The target is ATPase AAA from Halococcus thailandensis: MLRTGRFSEKIEVPPPAADTRIALFDAHLSAPVDGIDPEAIGARTDGFVASDMANVAERSARKAMQRAKSETGSGEVTQQDVMEAVSEVDSGQ

The starting antibody Fv, numbered sequentially along each chain: VH: EVQLVQSGAEVKKPGESLNISCKASGYTFPYYWIAWVRQLPGKGLEWMGIINPILEIIRYSPSFQGQVTISADKSISTAYLQWRSLKASDSAVYYCARPKNKLSAFDLWGRGTLVTVSS VL: QSVLTQPPSVSGAPGQRVTISCAGSSSNIGAGNSVYWYQQLPGTAPKLLIYGNNIRASGVPDRFSGSKSGTSASLAITGLQAEDEADYYCQSSDSSVPGSAVFGTGTKVTVL

Folding the sequences together gives this model.
Amino acid sequence: MLRTGRFSEKIEVPPPAADTRIALFDAHLSAPVDGIDPEAIGARTDGFVASDMANVAERSARKAMQRAKSETGSGEVTQQDVMEAVSEVDSGQ
Amino acid sequence: EVQLVQSGAEVKKPGESLNISCKASGYTFPYYWIAWVRQLPGKGLEWMGIINPILEIIRYSPSFQGQVTISADKSISTAYLQWRSLKASDSAVYYCARPKNKLSAFDLWGRGTLVTVSS
Amino acid sequence: QSVLTQPPSVSGAPGQRVTISCAGSSSNIGAGNSVYWYQQLPGTAPKLLIYGNNIRASGVPDRFSGSKSGTSASLAITGLQAEDEADYYCQSSDSSVPGSAVFGTGTKVTVL
Repeated sequence: MLRTGRFSEKIEVPPPAADTRIALFDAHLSAPVDGIDPEAIGARTDGFVASDMANVAERSARKAMQRAKSETGSGEVTQQDVMEAVSEVDSGQ
Repeated sequence: EVQLVQSGAEVKKPGESLNISCKASGYTFPYYWIAWVRQLPGKGLEWMGIINPILEIIRYSPSFQGQVTISADKSISTAYLQWRSLKASDSAVYYCARPKNKLSAFDLWGRGTLVTVSS
Repeated sequence: QSVLTQPPSVSGAPGQRVTISCAGSSSNIGAGNSVYWYQQLPGTAPKLLIYGNNIRASGVPDRFSGSKSGTSASLAITGLQAEDEADYYCQSSDSSVPGSAVFGTGTKVTVL
């Protein structure tokens, strides 16, 4: 009996730990930062996978770029940008 | 007391090896990049390279690729700059510096390590 | 090859205004990358002065101001004081080498 099962995949790949999530966010961020708290990022992203952290970084950079284009900011990512991005990704927005 | 404490001045001969250190305190070392910057006597600042201690990503300036080795030991919050074989032209002050991320300004600097290489 | 060019020196009497140019290229300042400025007092490490093109770091007097236009940036010091005598460096990143920094050639400010 041949069964193409998932038996060989009984080992799950766990979501990345907080330190790895912080590093993934930083690696994907294409903008400078002002006032970032890495520990708060780790604390708010429990269960996020690598693609979620990339999405958080992309959203954060977009918020800073929009401020720079509208001349209300320097184009540097703030902690508020990151926390808003985390909330958006967490809620599926 | 957020600071970067560098190892002391060095007097070496050409061909000798050297390892200088940059110890971080007052913040969570692995969460931040550490860069190395050279300043030749009477000259400007030159970016040598940068390391991410968690991902172990190391990037070198093309001018320094293959000339030095950058490394870090997270367990003791320390970054290193290493030469296998020093040249007289390596005589300089070497700074470590921390940006908030790889594109940010360097808001934290060590005091520098003076390296003198002479016969 | 990314190079930020600064005048080797500028000078002014106390109370005067001096400016320091920082000429970049399309791969650094012209790519939209931020410009930072550092002050280096004799015998000391550099200290962050301006970040985000025009934002003063904590404790920096408002007589220091930065600007960016096109491929170039500028630092202005108004009300020049004796303690402003130092070397000044601009810095940006090179878009062709992610995570890289490129420093300006440096400018010595002399107070007459």

All structures and binding outcomes here are computed predictions, not measurements.

Problem: Does VH p.Pro30Thr + VL p.Asn33Tyr + VL p.Tyr36Arg hurt or help binding?

Solution: It is predicted to help, and this variant becomes the parent. VL Tyr36 only grazes the target, whereas arginine forms a salt bridge with target Asp34 and hydrogen-bonds to the target's Val33 backbone. VH Thr30 gives target Asp19 a hydrogen bond that proline cannot donate, while VL Tyr33 makes little contact. Both acids thus gain partners, though the pose shifts and no substitution can claim sole credit.

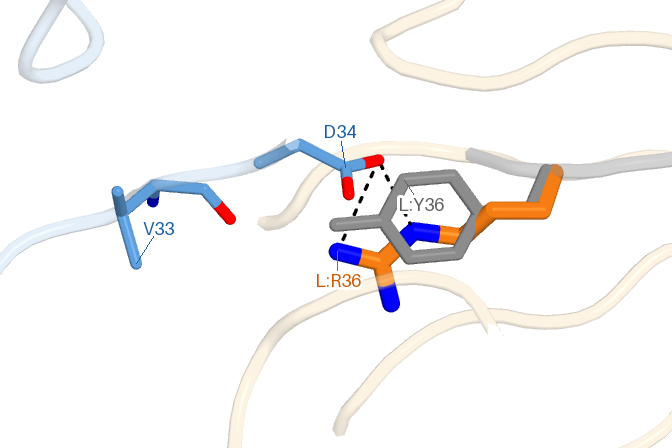
VL p.Tyr36Arg beside target Val33 and Asp34 (blue), with the old side chain gray, the new one orange and the old binder laid onto the new pose. In every panel, a dashed line is a polar contact in that particular model; some don't hold up in repeat predictions, and the text doesn't count them.

Problem: Does VH p.Asn52Gln make the antibody bind better?

Solution: Yes, predicted binding goes up, and the substitution is kept. In CDR-H2, asparagine scarcely reaches target Ala23, but glutamine rests against it. The extra methylene probably closes the gap to this helix.

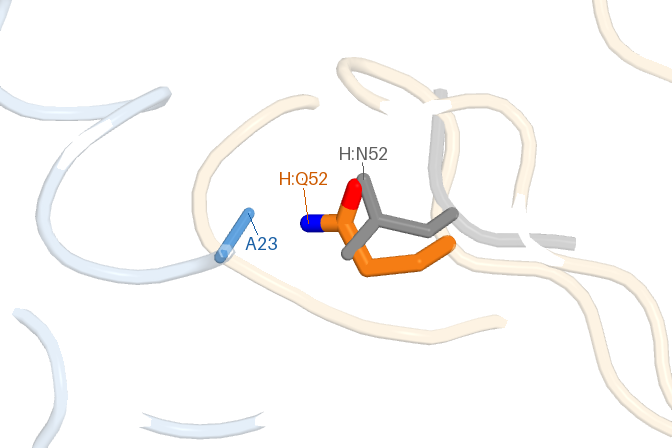
VH p.Asn52Gln beside target Ala23.

Problem: Does VH p.Thr30Ser + VH p.Lys100Arg + VL p.Tyr33Arg + VL p.Tyr51Asp improve or worsen binding?

Solution: It greatly worsens predicted binding, so the parent stays. VH Ser30 loses the hydrogen bond to target Asp19, VH Arg100 trades target Gly35, Ile36 and Pro38 for Val33, and VL Arg33 leaves target Pro32. In the framework, VL Asp51 gives up packing against target Asp34 and sits near target Glu76, where like charges probably repel.

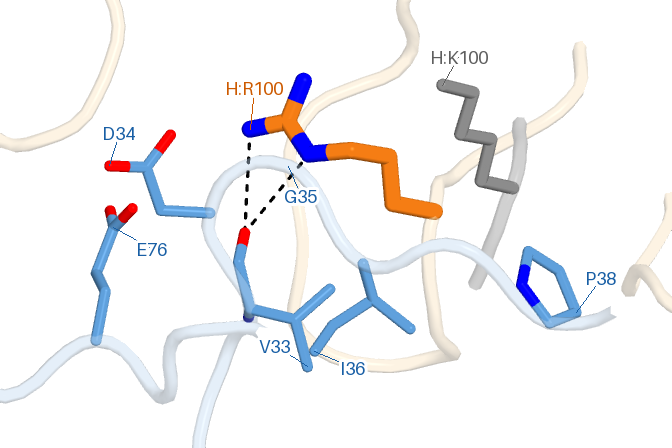
VH p.Lys100Arg with target Val33 through Ile36, Pro38 and Glu76.

Problem: If VH p.Lys102Pro were built, would it beat the parent?

Solution: Probably not; it is predicted to fall short. In CDR-H3, lysine hydrogen-bonds to the backbone of target Asp26 and Leu29, and its own backbone bonds to that aspartate. Proline has no donor and holds no lasting contact here. The pose shifts, and VH Trp33 also loses its bond to target Asp26.

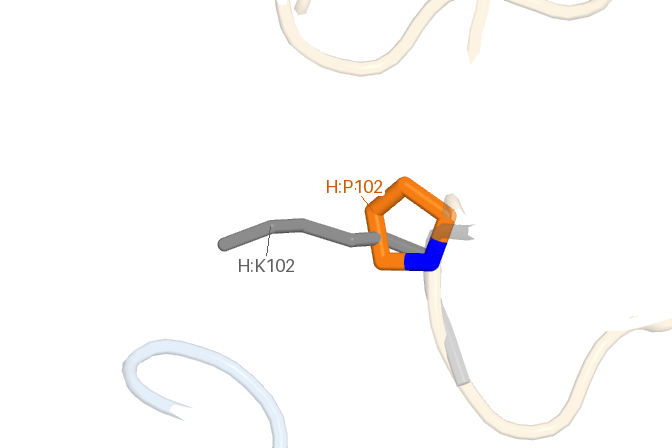
VH p.Lys102Pro, with the old binder laid onto the new pose and no target residue near enough to draw.

Problem: How would VH p.Tyr32Asp + VH p.Leu103Ile + VH p.Ser104Gly fare against the parent?

Solution: It is expected to fare far worse. VH Asp32 loses the ring's contact with target Pro38 and brings negative charge toward an acidic surface, a plausible cost. VH Ile103 lies against target Ala31 and Pro32 instead of Val33, while VH position 104 touches only lightly either way.

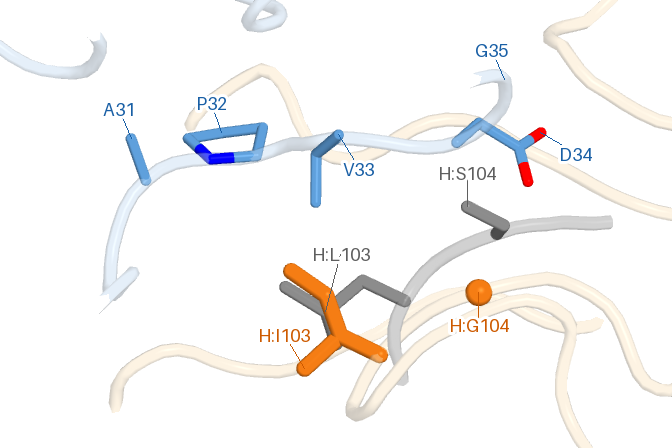
VH p.Leu103Ile + VH p.Ser104Gly along target Ala31 through Gly35.

Problem: Is binding up, down or flat after VH p.Asn101Ser + VH p.Lys102Pro + VL p.Ala31Gly + VL p.Ser34Pro?

Solution: Up, by prediction, and all four pass into the parent. VL Pro34 replaces serine's hydrogen bonds with packing across target Val33, Asp34 and Glu76, and VL Gly31 brushes target Pro32. VH Ser101 loses a bond to the target's Ile36 backbone, but VH Pro102 now lies against target Asp26. That proline is unfavorable alone, so its companions apparently either accommodate it or outweigh its cost.

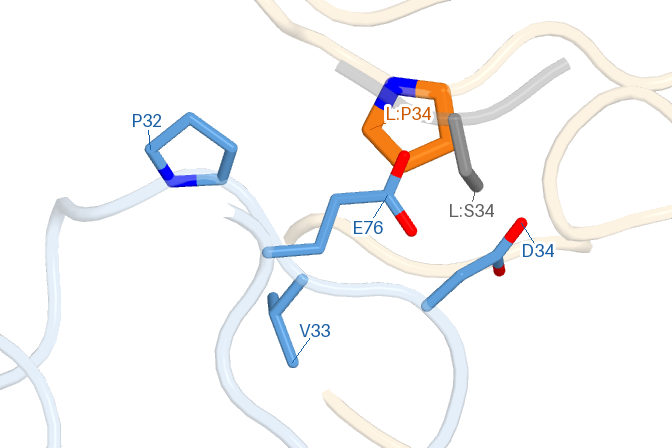
VL p.Ser34Pro with target Pro32, Val33, Asp34 and Glu76.

Problem: Does VH p.Ala105Ile hurt or help?

Solution: It hurts predicted binding. Alanine's backbone hydrogen-bonds to target Asp34, which isoleucine hardly touches, and neighboring VH Ser104 loses its hold on target Asp34 and Gly35. The branched side chain may keep CDR-H3 from settling close enough.

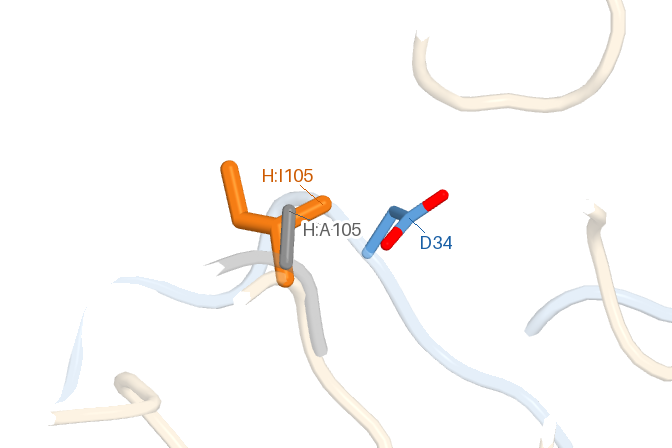
VH p.Ala105Ile beside target Asp34.

Problem: Does VH p.Tyr32Arg + VH p.Ser101Asn + VH p.Leu103Phe + VL p.Asn53Ile make it bind better?

Solution: No, it is predicted to bind worse. VH Asn101 regains the bond to the target's Ile36 backbone, and VH Arg32 still meets target Pro38. However, VH Phe103 keeps target Val33 without Ser30, and nonpolar VL Ile53 cannot maintain the hydrogen bond to target Glu76. These losses may outweigh the gain.

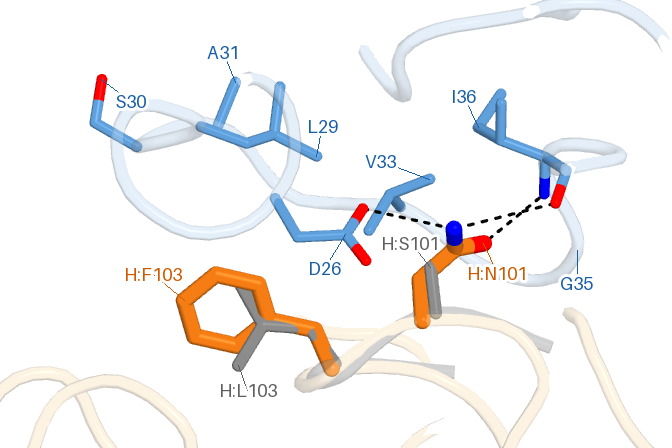
VH p.Ser101Asn + VH p.Leu103Phe among target residues including Ser30, Val33 and Ile36.

Problem: Does VL p.Gly32Ile improve or worsen binding?

Solution: It worsens it in the model. Isoleucine presses on target Pro32, which glycine only skims, but VH Leu103 and Ser104 change partners along the same target loop. Added bulk in CDR-L1 seems to disturb the fit of CDR-H3.

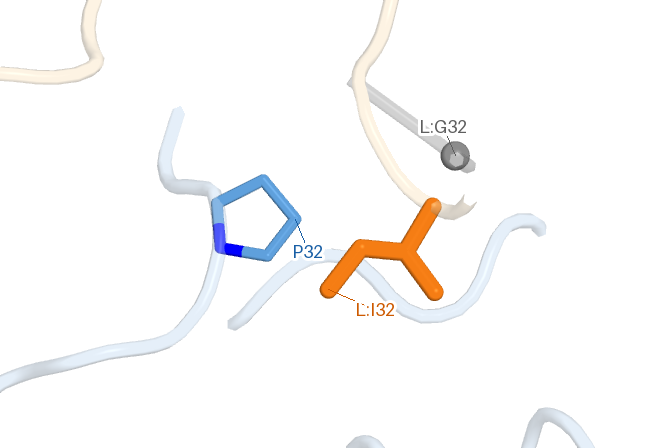
VL p.Gly32Ile beside target Pro32.

Problem: Would a VH p.Arg59Ser variant beat the parent?

Solution: Probably not; they are predicted to be about even, and the parent stays. Arginine only grazes target Ala27 and serine makes no stable contact, suggesting a peripheral position. Some packing by VH Tyr31, Leu103 and Ser104 also disappears, so not every lost contact carries a visible cost.

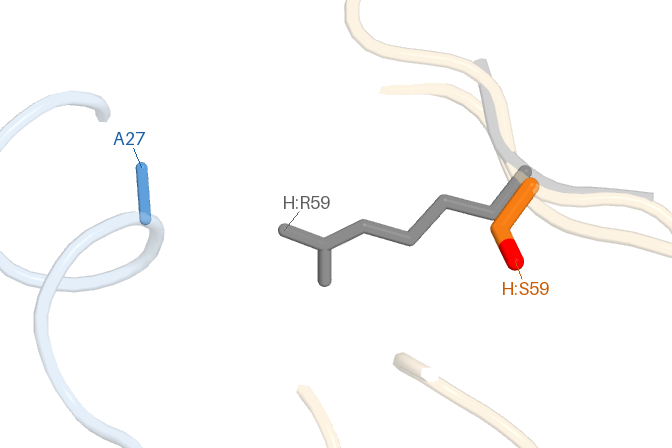
VH p.Arg59Ser near target Ala27.

Problem: How would VH p.Tyr31Asp + VL p.Gly31Gln + VL p.Gly32Ala + VL p.Gly52Ala fare?

Solution: Far worse than the parent, by prediction, with no reliable pose from which to read new contacts. In the parent, VH Tyr31 spans target Ala18, Asp19, Ile22, Pro38 and Glu39. Aspartate would remove that broad surface and put an acid among acids, though replacing the glycines may also matter.

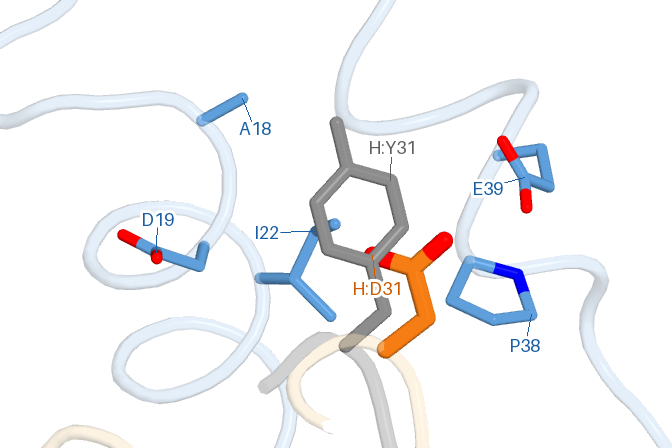
VH p.Tyr31Asp, laid onto the parent's pose, with target Ala18, Asp19, Ile22, Pro38 and Glu39.

Problem: Is binding up, down or flat after VH p.Tyr31Lys + VH p.Trp33Asn + VH p.Leu55Tyr + VL p.Arg36Lys?

Solution: Sharply down in the prediction, and the pose is uncertain. Besides VH Tyr31, this replaces the parent's VH Trp33, bonded to target Asp26; VH Leu55, against target Ala23 and Leu24; and VL Arg36, paired with target Asp34. Positive charge apparently cannot make up for so much altered shape.

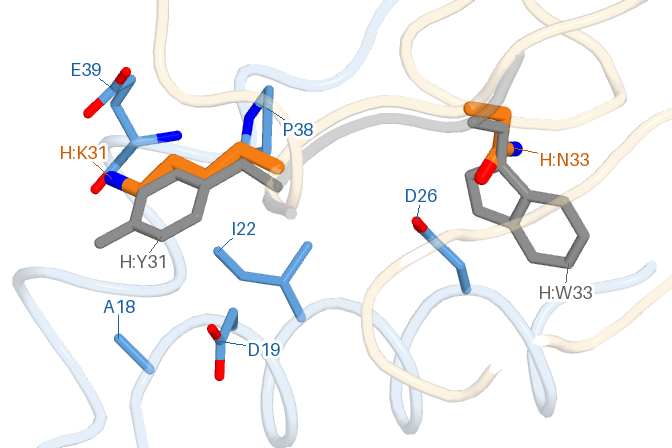
VH p.Tyr31Lys + VH p.Trp33Asn, laid onto the parent's pose, near target Asp19, Ile22, Asp26 and Glu39.

Problem: Does VH p.Thr28Gln + VH p.Tyr31Ile + VL p.Tyr33Ser + VL p.Gly52Arg hurt or help?

Solution: It hurts predicted binding badly. VL Arg52 adds a salt bridge to target Glu76, and VH position 28 remains marginal. But VH Ile31 misses target Ala18 and Pro38, and VL Ser33 scarcely reaches target Pro32. Losing the rings may cost more than the charge pair returns.

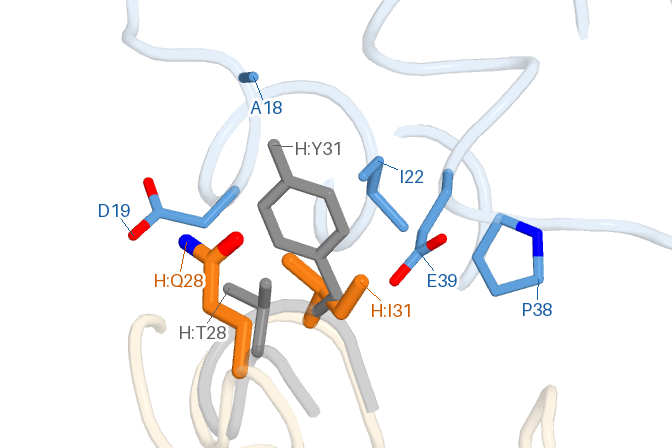
VH p.Tyr31Ile + VH p.Thr28Gln with target Ala18, Asp19, Ile22, Pro38 and Glu39.

Problem: Does VH p.Tyr31Leu + VH p.Pro102Ile + VL p.Tyr33Gln + VL p.Asn53Gly make it bind better?

Solution: No, modelled binding is much worse. VH Leu31 likewise misses target Ala18 and Pro38, suggesting that hydrophobicity cannot replace tyrosine's reach. VH Ile102 loosens contact with target Asp26, VL Gln33 with target Pro32, and VL Gly53 loses the bond to target Glu76, so blame cannot be assigned singly.

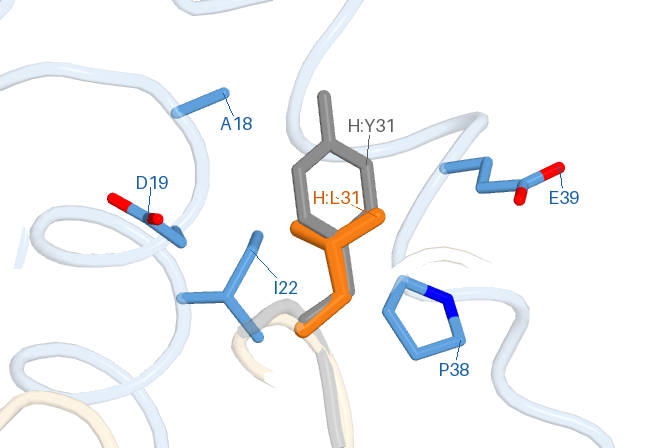
VH p.Tyr31Leu with target Ala18, Asp19, Ile22, Pro38 and Glu39.

Problem: If built, would VH p.Thr28Leu + VL p.Gly32Val + VL p.Pro34Arg beat the parent?

Solution: Probably not; it is expected to fall short. VH Leu28 gains packing with target Glu39 and VL Val32 with target Pro32, while VL Arg34 bonds to target Ser74 and pairs with target Glu76. These gains do not explain the result. Both VL position 34 and VH Leu103 let go of target Val33, which might.

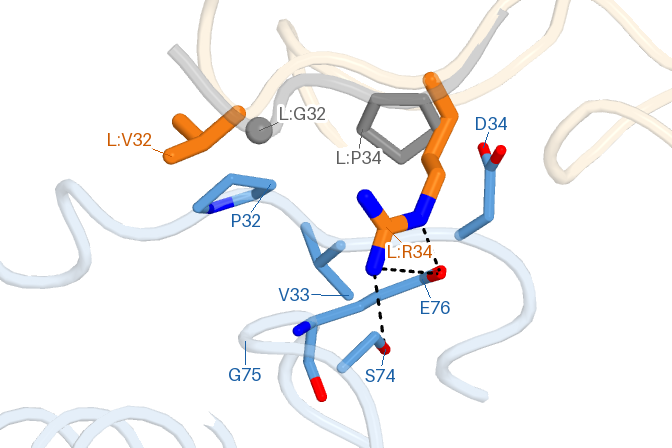
VL p.Pro34Arg + VL p.Gly32Val with target Pro32 through Asp34 and Ser74 through Glu76.

Problem: How would the antibody fare with VH p.Thr30Pro + VH p.Gln52His + VL p.Pro34Ser?

Solution: It is predicted to fare far worse than the parent, and cannot be placed with confidence. The replaced residues supply the VH hydrogen bond to target Asp19 and packing against target Ala23 and Val33. All come from earlier improvements, which this variant plausibly undoes in part.

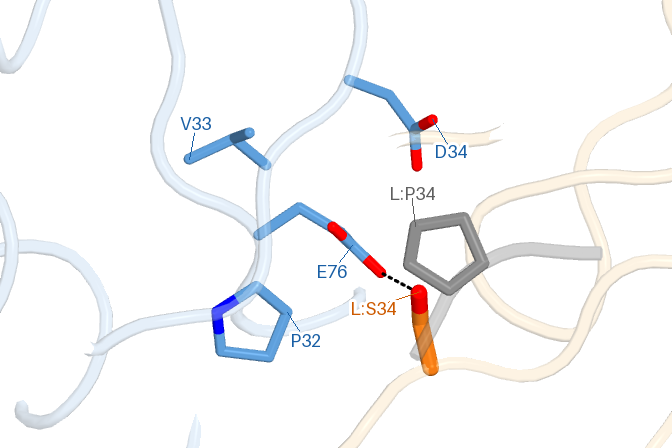
VL p.Pro34Ser with target Pro32, Val33, Asp34 and Glu76.

Problem: Is binding up, down or flat after VL p.Arg36Asn?

Solution: Predicted binding is far down. Short, neutral asparagine loses both the salt bridge to target Asp34 and the bond to the target's Val33 backbone, and VH Leu103 loses packing too. This lone substitution isolates the arginine's importance, which probably lies in its charge and reach.

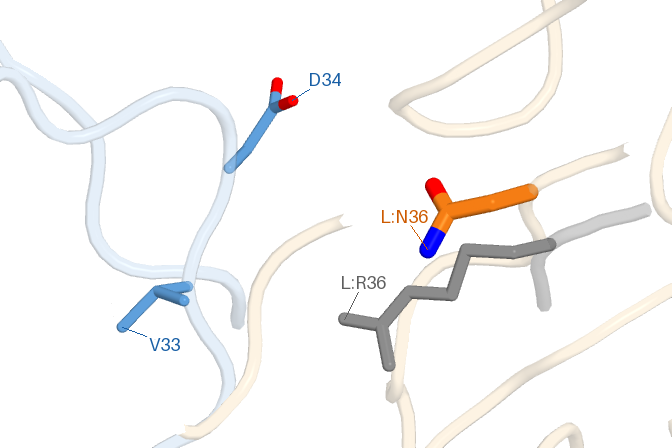
VL p.Arg36Asn beside target Val33 and Asp34.

Problem: Does VH p.Gln52Tyr + VL p.Pro34Glu + VL p.Asn53Gln hurt or help?

Solution: It hurts predicted binding severely, and without a trustworthy pose the reasons are tentative. VL Glu34 would put negative charge where proline meets target Asp34 and Glu76. The larger VH Tyr52 could crowd target Ala23, and VL Gln53 could misplace the amide that bonds to target Glu76.

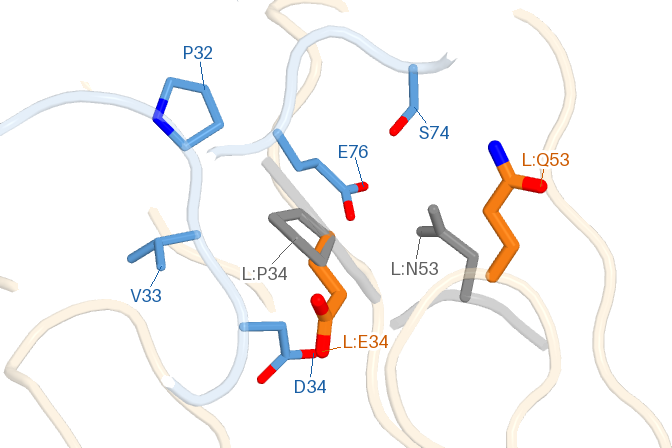
VL p.Pro34Glu + VL p.Asn53Gln, laid onto the parent's pose, with target Pro32 through Asp34, Ser74 and Glu76.

The best design, predicted to bind far better than the start, carries VH p.Pro30Thr + p.Asn52Gln + p.Asn101Ser + p.Lys102Pro and VL p.Ala31Gly + p.Asn33Tyr + p.Ser34Pro + p.Tyr36Arg: VH: EVQLVQSGAEVKKPGESLNISCKASGYTFTYYWIAWVRQLPGKGLEWMGIIQPILEIIRYSPSFQGQVTISADKSISTAYLQWRSLKASDSAVYYCARPKSPLSAFDLWGRGTLVTVSS VL: QSVLTQPPSVSGAPGQRVTISCAGSSSNIGGGYPVRWYQQLPGTAPKLLIYGNNIRASGVPDRFSGSKSGTSASLAITGLQAEDEADYYCQSSDSSVPGSAVFGTGTKVTVL

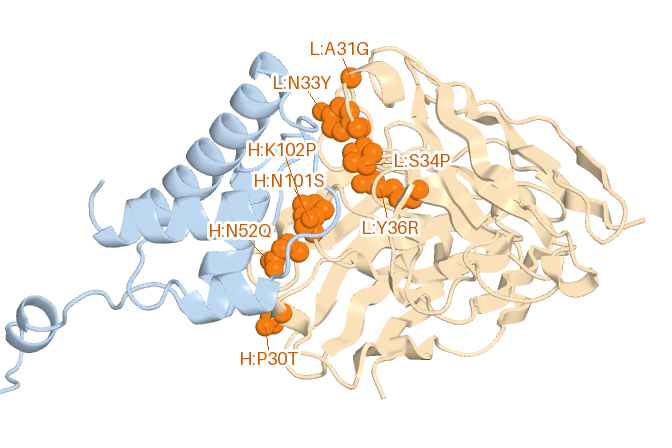
The final complex, with the target pale blue, the binder pale orange and side chains that differ from the start as orange spheres.

What, then, does this target want? Along its helices, the predictions favor broad rings and hydrogen-bond donors: VH Tyr31 across target Ala18, Asp19, Ile22, Pro38 and Glu39, VH Thr30 at target Asp19, and VH Trp33 at target Asp26. VH Gln52, which helps on its own, joins VH Leu55 over target Ala23.

Along its loops, they most clearly favor a long, positive side chain, VL Arg36, at target Asp34. Around it, VL Tyr33, Pro34 and Tyr51 and VH Leu103 supply packing, and VL Asn53 bonds to target Glu76. VH Ala105 and VL Gly32 appear best left small.

The predictions disfavor bulk at those small positions and, on the less direct evidence of combined substitutions, new acids near the target's carboxylates or the loss of interface rings. An added contact, even a salt bridge, need not improve predicted binding when the surrounding fit suffers.